# Mutational analysis of a nanobody against a BON domain-containing protein

The binding site considered here poses a problem of mixed chemistry. A helix presents nonpolar side chains among arginines and a tyrosine, while a neighbouring strand and loop offer exposed backbone and further charged groups. A binder has to cover the nonpolar surface without leaving the surrounding polar groups short of partners.

The target is a BON domain-containing protein from Pirellulaceae, or possibly one domain of it: MNRNLQSIEFRVKSSLTRVGCVDLIVTDFGDGDVEIAGHVDSYNDRVLAITVTRALPGVRRITDSMRH

The starting binder is a nanobody (VHH) of 126 residues: DVQLVESGGGLVQAGGSLRVSCAASGRTSDLAATGWFRQAPGKEREFVAAILLSRGSTYYADSVKGRFTISRDSAKNTVYLQMNSLKPEDTAVYYCAASDVVSEHLVDPPLLYEYWGQGTQVTVSS

Folding the sequences together gives this model.
Amino acid sequence: MNRNLQSIEFRVKSSLTRVGCVDLIVTDFGDGDVEIAGHVDSYNDRVLAITVTRALPGVRRITDSMRH
Amino acid sequence: DVQLVESGGGLVQAGGSLRVSCAASGRTSDLAATGWFRQAPGKEREFVAAILLSRGSTYYADSVKGRFTISRDSAKNTVYLQMNSLKPEDTAVYYCAASDVVSEHLVDPPLLYEYWGQGTQVTVSS
């Protein structure tokens, strides 16, 4: 059985996709220490990506590595 | 949980200096940034300065650049805001805030800060 659907990475990526943040790469380094990388088109999209990610259960810390 | 306690506010004459402090306690290991915000009567809370705790990178609002300096004493879990060349328009309640987000691009929105202190009053007389 594939368990990626319950991972923090999958749940964050799914939520980001739902709000239109689609060119992002999410990495969980363990215990909710999450990095968001990839491309973001605007300040508002960066804010949206970070706030959506922070609201998800299990996310303790976010590193913003997104490029403009 | 994290608690933030500001201190060092007070009354100071225009042109003077004041240092406010923010001591963090509790589960501070996840904190990535500490910022200072201020709110004058009848105005919205505005960003003043921030420091990224791991790298020490600092950021300032245009209105305070060259006059205010944010710094950190990691041994004491304390962040300072040194305010020089104070003006009456600097009068406000100054709030310390802390965030679990590491970003060199996004430091100024209050919504990014999860923990807040009670505020300390700074009054600059003319």

Numbering runs sequentially along each chain and follows no antibody scheme. All structures and effects below are predictions of a computational model, and real binding may differ.

Initially, the binder engages mostly through CDR3. Its residues 100 and 102 pair with the target strand at Ile62 and Asp64, and the rest of the loop lies along the target helix from Tyr43 to Arg54. In CDR1, binder Asp30 forms a salt bridge with target Arg60. Each variant is made from, and compared with, the best design so far, called the working design.

## 1. V101F

Binder Val101, in CDR3, sits against target Ile50 and Ile62, between helix and strand. With phenylalanine in its place, predicted affinity decreases sharply, and the mutation is discarded. The model finds no reliable binding mode, so no new contacts can be assigned. The space probably accommodates a small branched side chain but not an aromatic ring.

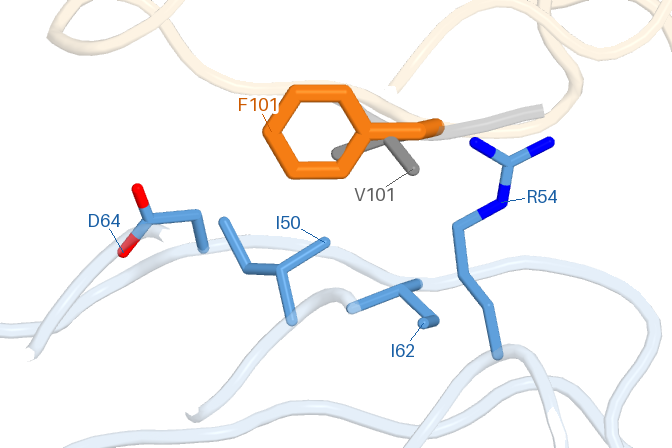
V101F is shown beside target Ile50, Arg54, Ile62 and Asp64, with the old side chain gray, the new one orange and target residues blue. Throughout, dashed lines are the polar contacts of just the one model drawn; the text counts only contacts that most of the models share.

## 2. P109N

Pro109 of CDR3 only grazes target Tyr43. On mutation to asparagine, computed binding goes up substantially, and this variant becomes the working design. Asn109 hydrogen bonds to Tyr43, while binder Asp108 ceases to do so. Further along, binder Glu114 gains contact and a salt bridge with target Arg54. The amide is a natural partner for a tyrosine hydroxyl, but since one hydrogen bond replaces another, part of the benefit may come from the loop settling differently without proline.

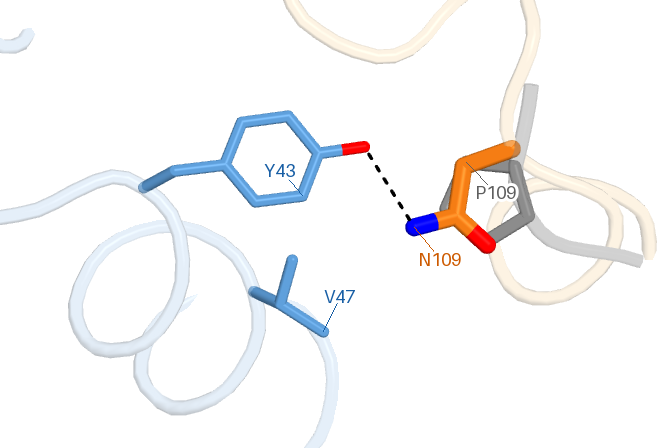
P109N is shown with target Tyr43 and Val47.

## 3. L112F

Binder Leu112, also in CDR3, hydrogen bonds through its backbone to target Arg54. The predicted effect of phenylalanine here is negative, so leucine stays. The ring reaches target Val47, Ile50 and Arg54, but the backbone bond disappears. Binder Leu106 also loses target Val47, and binder Glu114 loses its hold on target Arg54. The added nonpolar contact seems to come at the expense of the loop's existing fit.

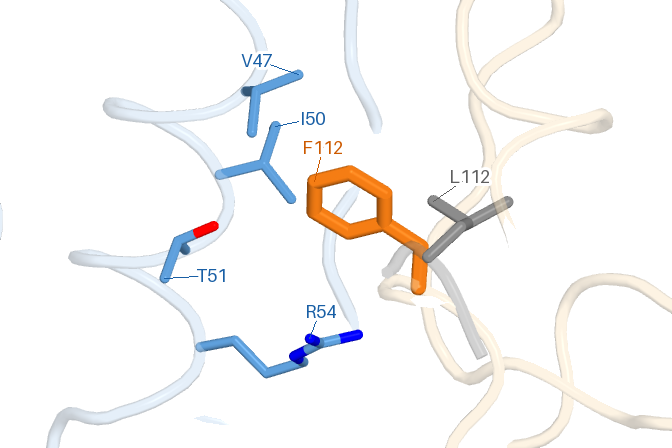
L112F is shown with target Val47, Ile50, Thr51 and Arg54.

## 4. D100R

Asp100 of CDR3 contributes a main-chain hydrogen bond to target Ile62. Predicted affinity increases with arginine, which is carried forward. Arg100 preserves that bond, rests against target Arg60 and hydrogen bonds to the backbone of target Arg54, Val59 and Arg60, although binder Glu114 loses its salt bridge. A cation may seem an odd choice among arginines. The likely explanation is that this position faces backbone carbonyl oxygens, which suit a hydrogen-bond donor better than a carboxylate.

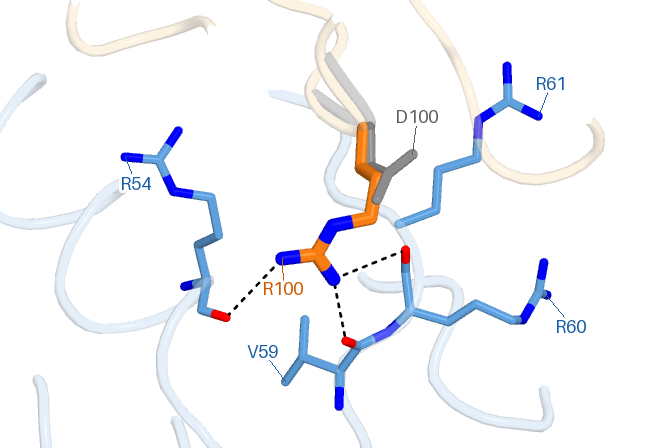
D100R is shown with target Arg54, Val59, Arg60 and Arg61.

## 5. E114W

Binder Glu114, late in CDR3, still leans against target Arg54. Replacing it with tryptophan makes computed binding go down, and the glutamate is retained. The indole contacts target Arg54 and Arg60, but binder Arg100 loses its bonds to the backbone of target Arg54 and Val59, and binder Leu112 loses its bond to target Arg54. Although aromatic rings often stack well with arginine, this one appears to crowd an established polar network.

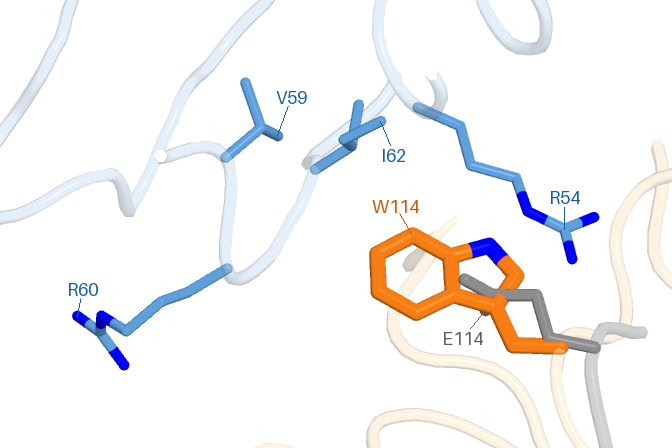
E114W is shown with target Arg54, Val59, Arg60 and Ile62.

## 6. S103G, H105V and L106N

These mutations fall in the middle of CDR3. Ser103 contacts and hydrogen bonds to target Asp64, His105 lies against target Arg46, and Leu106 covers target Tyr43, Arg46 and Val47. Together they have a strongly negative predicted effect, and none is kept. No dependable complex emerges. Removing a hydroxyl, a ring and a nonpolar anchor plausibly undermines the whole segment, but their individual costs cannot be separated.

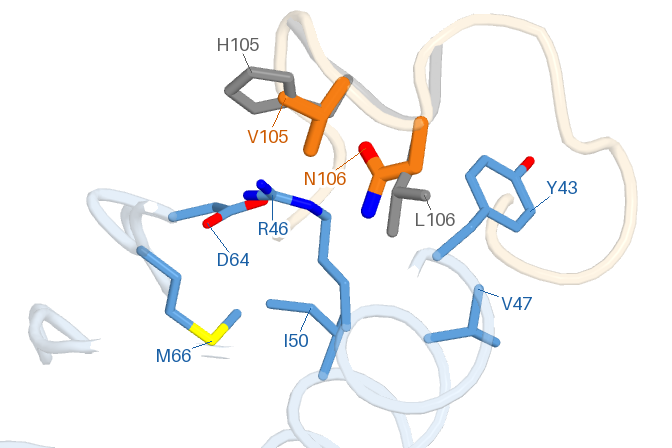
L106N and H105V are superimposed on the earlier design's pose, with target Tyr43, Arg46, Val47, Ile50, Asp64 and Met66.

## 7. P110L

Pro110 of CDR3 has no persistent contact with the target. Leucine leaves predicted affinity essentially unchanged and is not adopted. It makes no lasting contact either, which suggests that extra nonpolar surface has nothing to cover here.

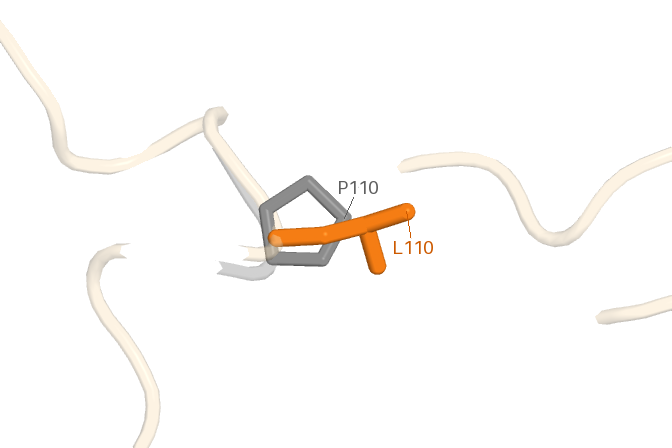
P110L is shown with no target residue near enough to be drawn.

## 8. S54R

Binder Ser54, in CDR2, lies at the fringe of the interface and brushes target Arg61. With arginine, computed binding holds steady, so the working design keeps serine. The new side chain brings its positive charge close to that of Arg61. Any repulsion seems mild, perhaps because both flexible side chains remain exposed to solvent.

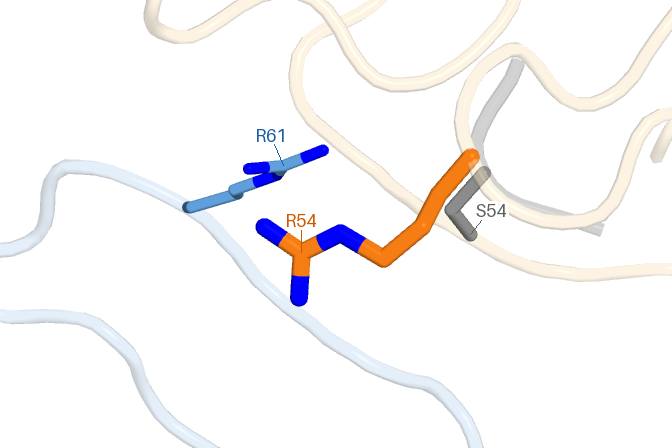
Binder mutation S54R is shown with target Arg61.

## 9. L106E, N109V and E114M

In CDR3, Leu106 covers target Tyr43, Arg46 and Val47, Asn109 hydrogen bonds to target Tyr43, and Glu114 touches target Arg54. When all are mutated, computed binding goes down steeply, and the variant is set aside. Glu106 forms a salt bridge with Arg46 and still touches Tyr43, but leaves Val47. Val109 meets Tyr43 without a hydrogen bond, Met114 stays against target Arg54, and binder Leu112 gains target Ile50. The new salt bridge apparently cannot offset the losses, although no single mutation can be blamed.

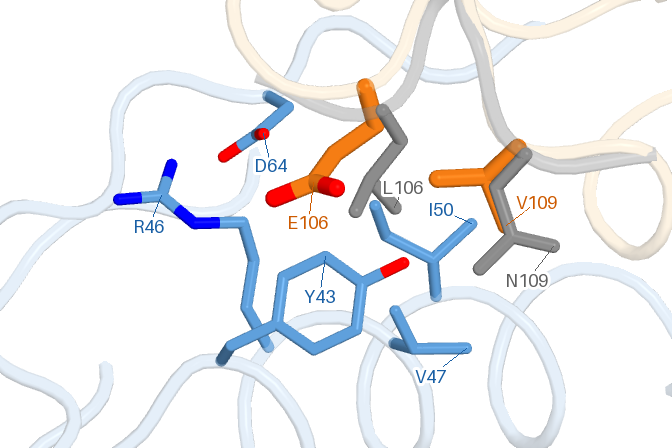
L106E and N109V are shown with target Tyr43, Arg46, Val47, Ile50 and Asp64.

## 10. S29D

Ser29 of CDR1 makes only glancing contact with target Arg61. The predicted effect of aspartate is neutral, and serine remains. Asp29 is equally peripheral and forms no salt bridge, so the complementary charge is probably too distant to matter.

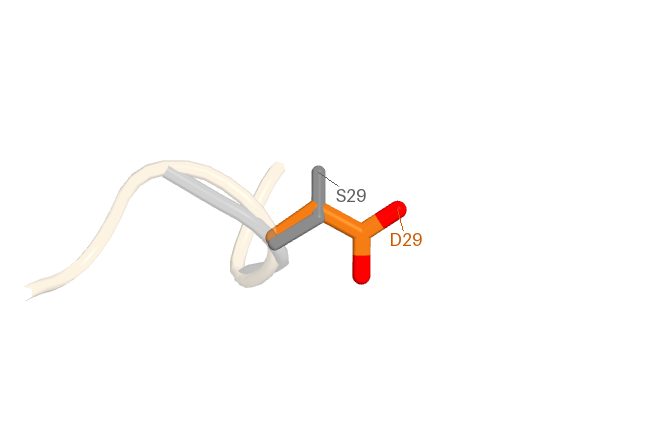
S29D is shown without target residues, since none is close enough to be drawn.

## 11. S103R

Binder Ser103 sits against target Asp64 and hydrogen bonds to it. Arginine causes a large decrease in predicted affinity and is rejected. The model can no longer place the binder with confidence. Arginine could in principle pair with the aspartate, but the position probably has room only for a short side chain, and target Arg46 is nearby.

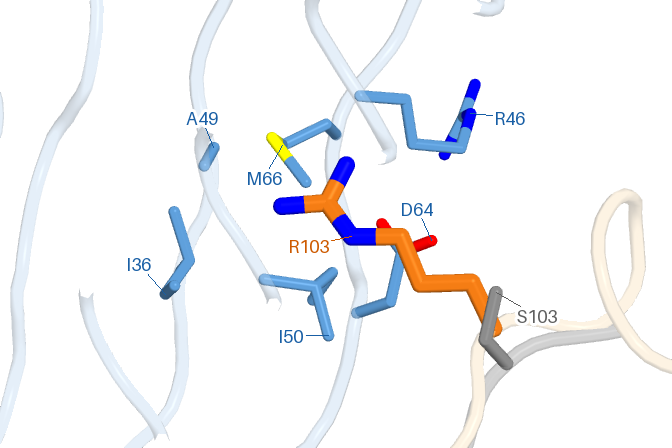
S103R is superimposed on the earlier design's pose, with target Ile36, Arg46, Ala49, Ile50, Asp64 and Met66.

## 12. R100E

Binder Arg100 bonds to the backbone of target Arg54, Val59, Arg60 and Ile62, and also rests on Arg60. Reversing its charge lowers computed binding, so arginine is retained. Glu100 keeps only the main-chain bond to Ile62, as the original aspartate did. Neither acid finds a salt bridge, consistent with a local environment shaped more by carbonyl oxygens than by the surrounding arginines.

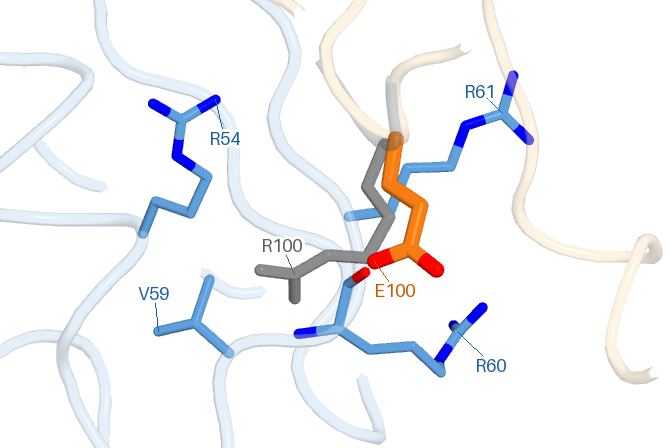
R100E is shown with target Arg54, Val59, Arg60 and Arg61.

## 13. A32L, A33T and S54R

Binder Ala32 in CDR1 and Ser54 in CDR2 each skim target Arg61, whereas binder Ala33 has no regular target contact. The combined predicted effect is positive, and all three mutations enter the working design. Leu32 lies against Arg61, and binder Asp30 gains contact and a salt bridge with the same residue. Thr33 remains uninvolved, and binder Arg54 again sits near the like charge of Arg61. Since S54R alone was neutral, the CDR1 mutations are the likelier source. Leucine may steady the aliphatic part of the target arginine, but its contribution is not isolated.

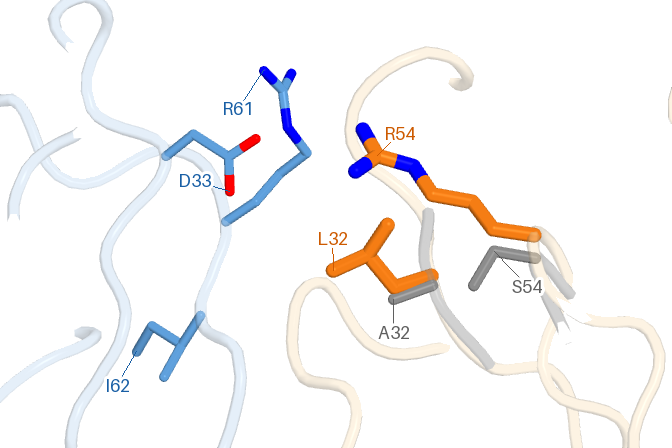
Binder mutations A32L and S54R are shown with target Asp33, Arg61 and Ile62.

## 14. S99A, R100N and L111I

Within CDR3, Ser99 lightly touches target Arg54, Arg100 bonds to the target backbone around Val59, and Leu111 hydrogen bonds through its main chain to target Arg54. Predicted affinity is about the same after these mutations, which are not carried forward. Ala99 makes no stable contact, Ile111 preserves the main-chain bond, and Asn100 retains only the pairing with target Ile62. The arginine's additional bonds are therefore dispensable in this combination. Avoiding a negative charge at position 100 may matter more, although the accompanying mutations could mask a loss.

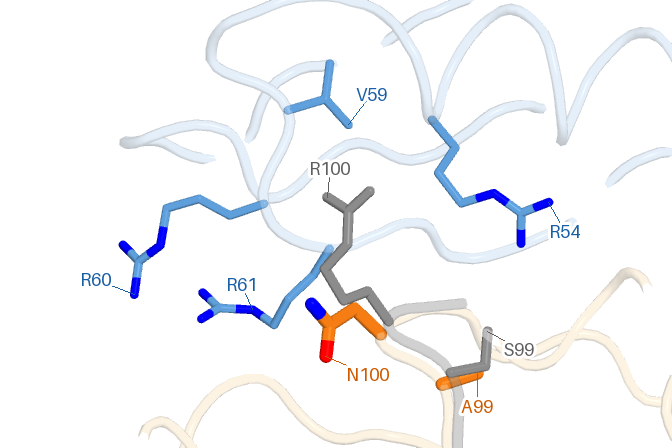
R100N and S99A are shown with target Arg54, Val59, Arg60 and Arg61.

## 15. R54N

The binder's Arg54, in CDR2, lies close to the similarly charged target Arg61. Computed binding shows little change with asparagine, and arginine stays. Asn54 has no sustained target contact. The like-charge pairing is gone, but so are binder Asp30's salt bridge with Arg61 and binder Arg100's packing against target Arg60. These effects may cancel, or each may be minor.

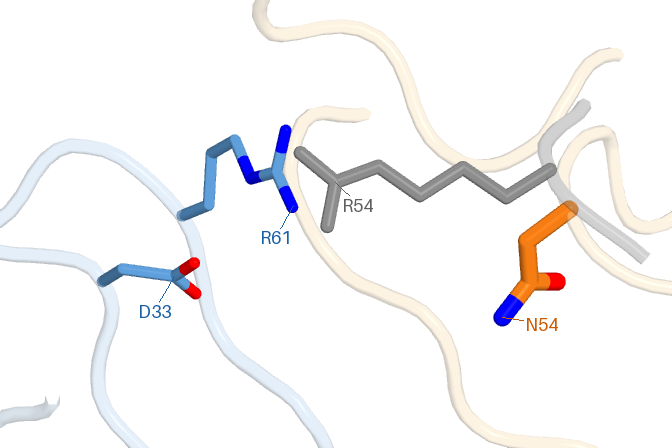
Binder mutation R54N is shown with target Asp33 and Arg61.

## 16. L106H

Binder Leu106 spans target Tyr43, Arg46 and Val47 on the helix. For histidine, the predicted effect is strongly negative, and leucine is kept. His106 still touches Tyr43 and Arg46 and adds a hydrogen bond to the latter, but no longer reaches Val47. Binder His105 loses Arg46, while binder Asn109 gains packing against Tyr43. As with the variants carrying asparagine or glutamate here, a polar group seems a poor substitute for nonpolar coverage of this patch.

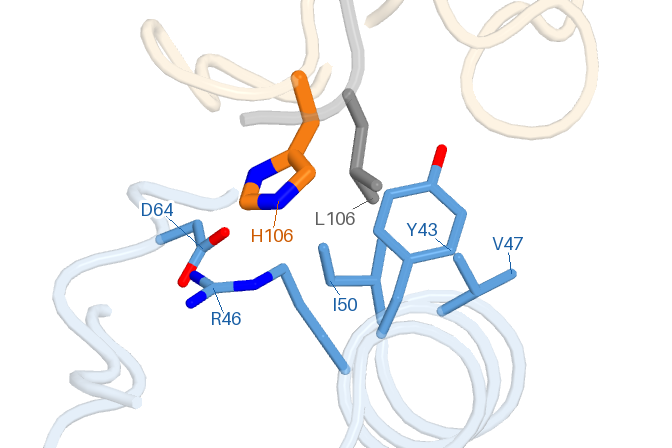
L106H is shown with target Tyr43, Arg46, Val47, Ile50 and Asp64.

## 17. N109Q

Binder Asn109 hydrogen bonds to target Tyr43. Lengthening it to glutamine makes no appreciable difference to predicted affinity, so asparagine remains. Gln109 keeps the hydrogen bond and also lies against the tyrosine. Binder Leu111 gains target Val47, while binder Asp30 loses its packing against target Arg61. Either amide appears able to serve this position.

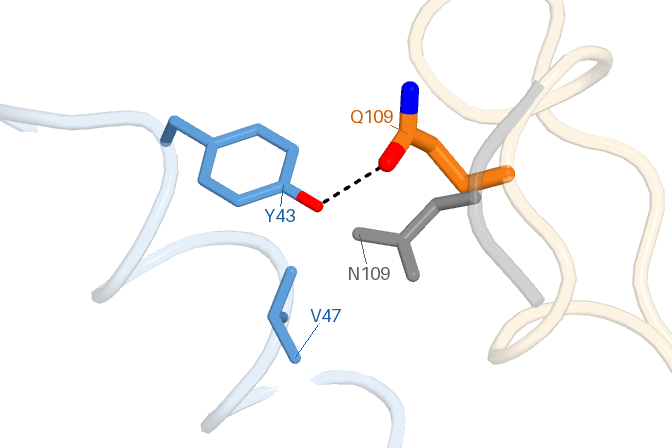
N109Q is shown with target Tyr43 and Val47.

## The resulting design and the requirements of the site

The best design overall is variant 13, which carries A32L, A33T, S54R, D100R and P109N. Its predicted affinity is much higher than that of the starting nanobody, and its interface is modelled with confidence.

Its sequence is: DVQLVESGGGLVQAGGSLRVSCAASGRTSDLLTTGWFRQAPGKEREFVAAILLRRGSTYYADSVKGRFTISRDSAKNTVYLQMNSLKPEDTAVYYCAASRVVSEHLVDNPLLYEYWGQGTQVTVSS

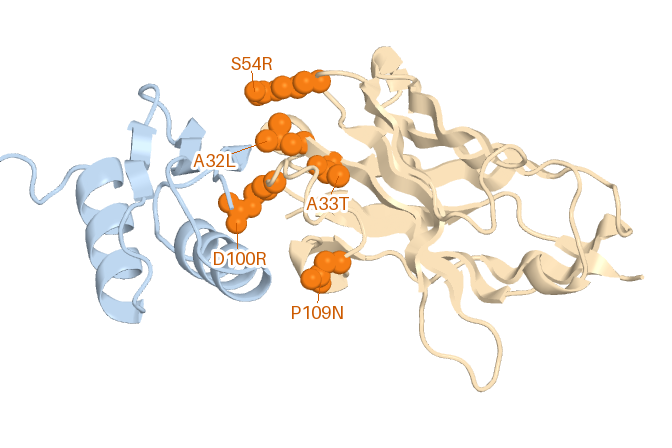
The final complex is shown with the target pale blue, the binder pale orange and side chains that differ from the start as orange spheres.

The predictions favor a CDR3 that pairs its backbone with target Ile62 and Asp64 and fits closely against the helix. At its core, they favor a compact nonpolar residue at binder position 101 against target Ile50 and Ile62, a small hydrogen-bonding residue at 103 for target Asp64, and leucine at 106 over target Tyr43, Arg46 and Val47.

Around this core, the preferred features are an amide at binder position 109 for target Tyr43, arginine or possibly a neutral amide at 100, and intact backbone bonds from 111 and 112 to target Arg54. Binder Asp30 and Leu32 appear useful against target Arg60 and Arg61, while binder positions 29, 54 and 110 tolerate the substitutions tried. The predictions disfavor bulky aromatics at binder positions 101, 112 and 114, arginine at 103, acids at 100 and polar residues at 106, even where these create new contacts.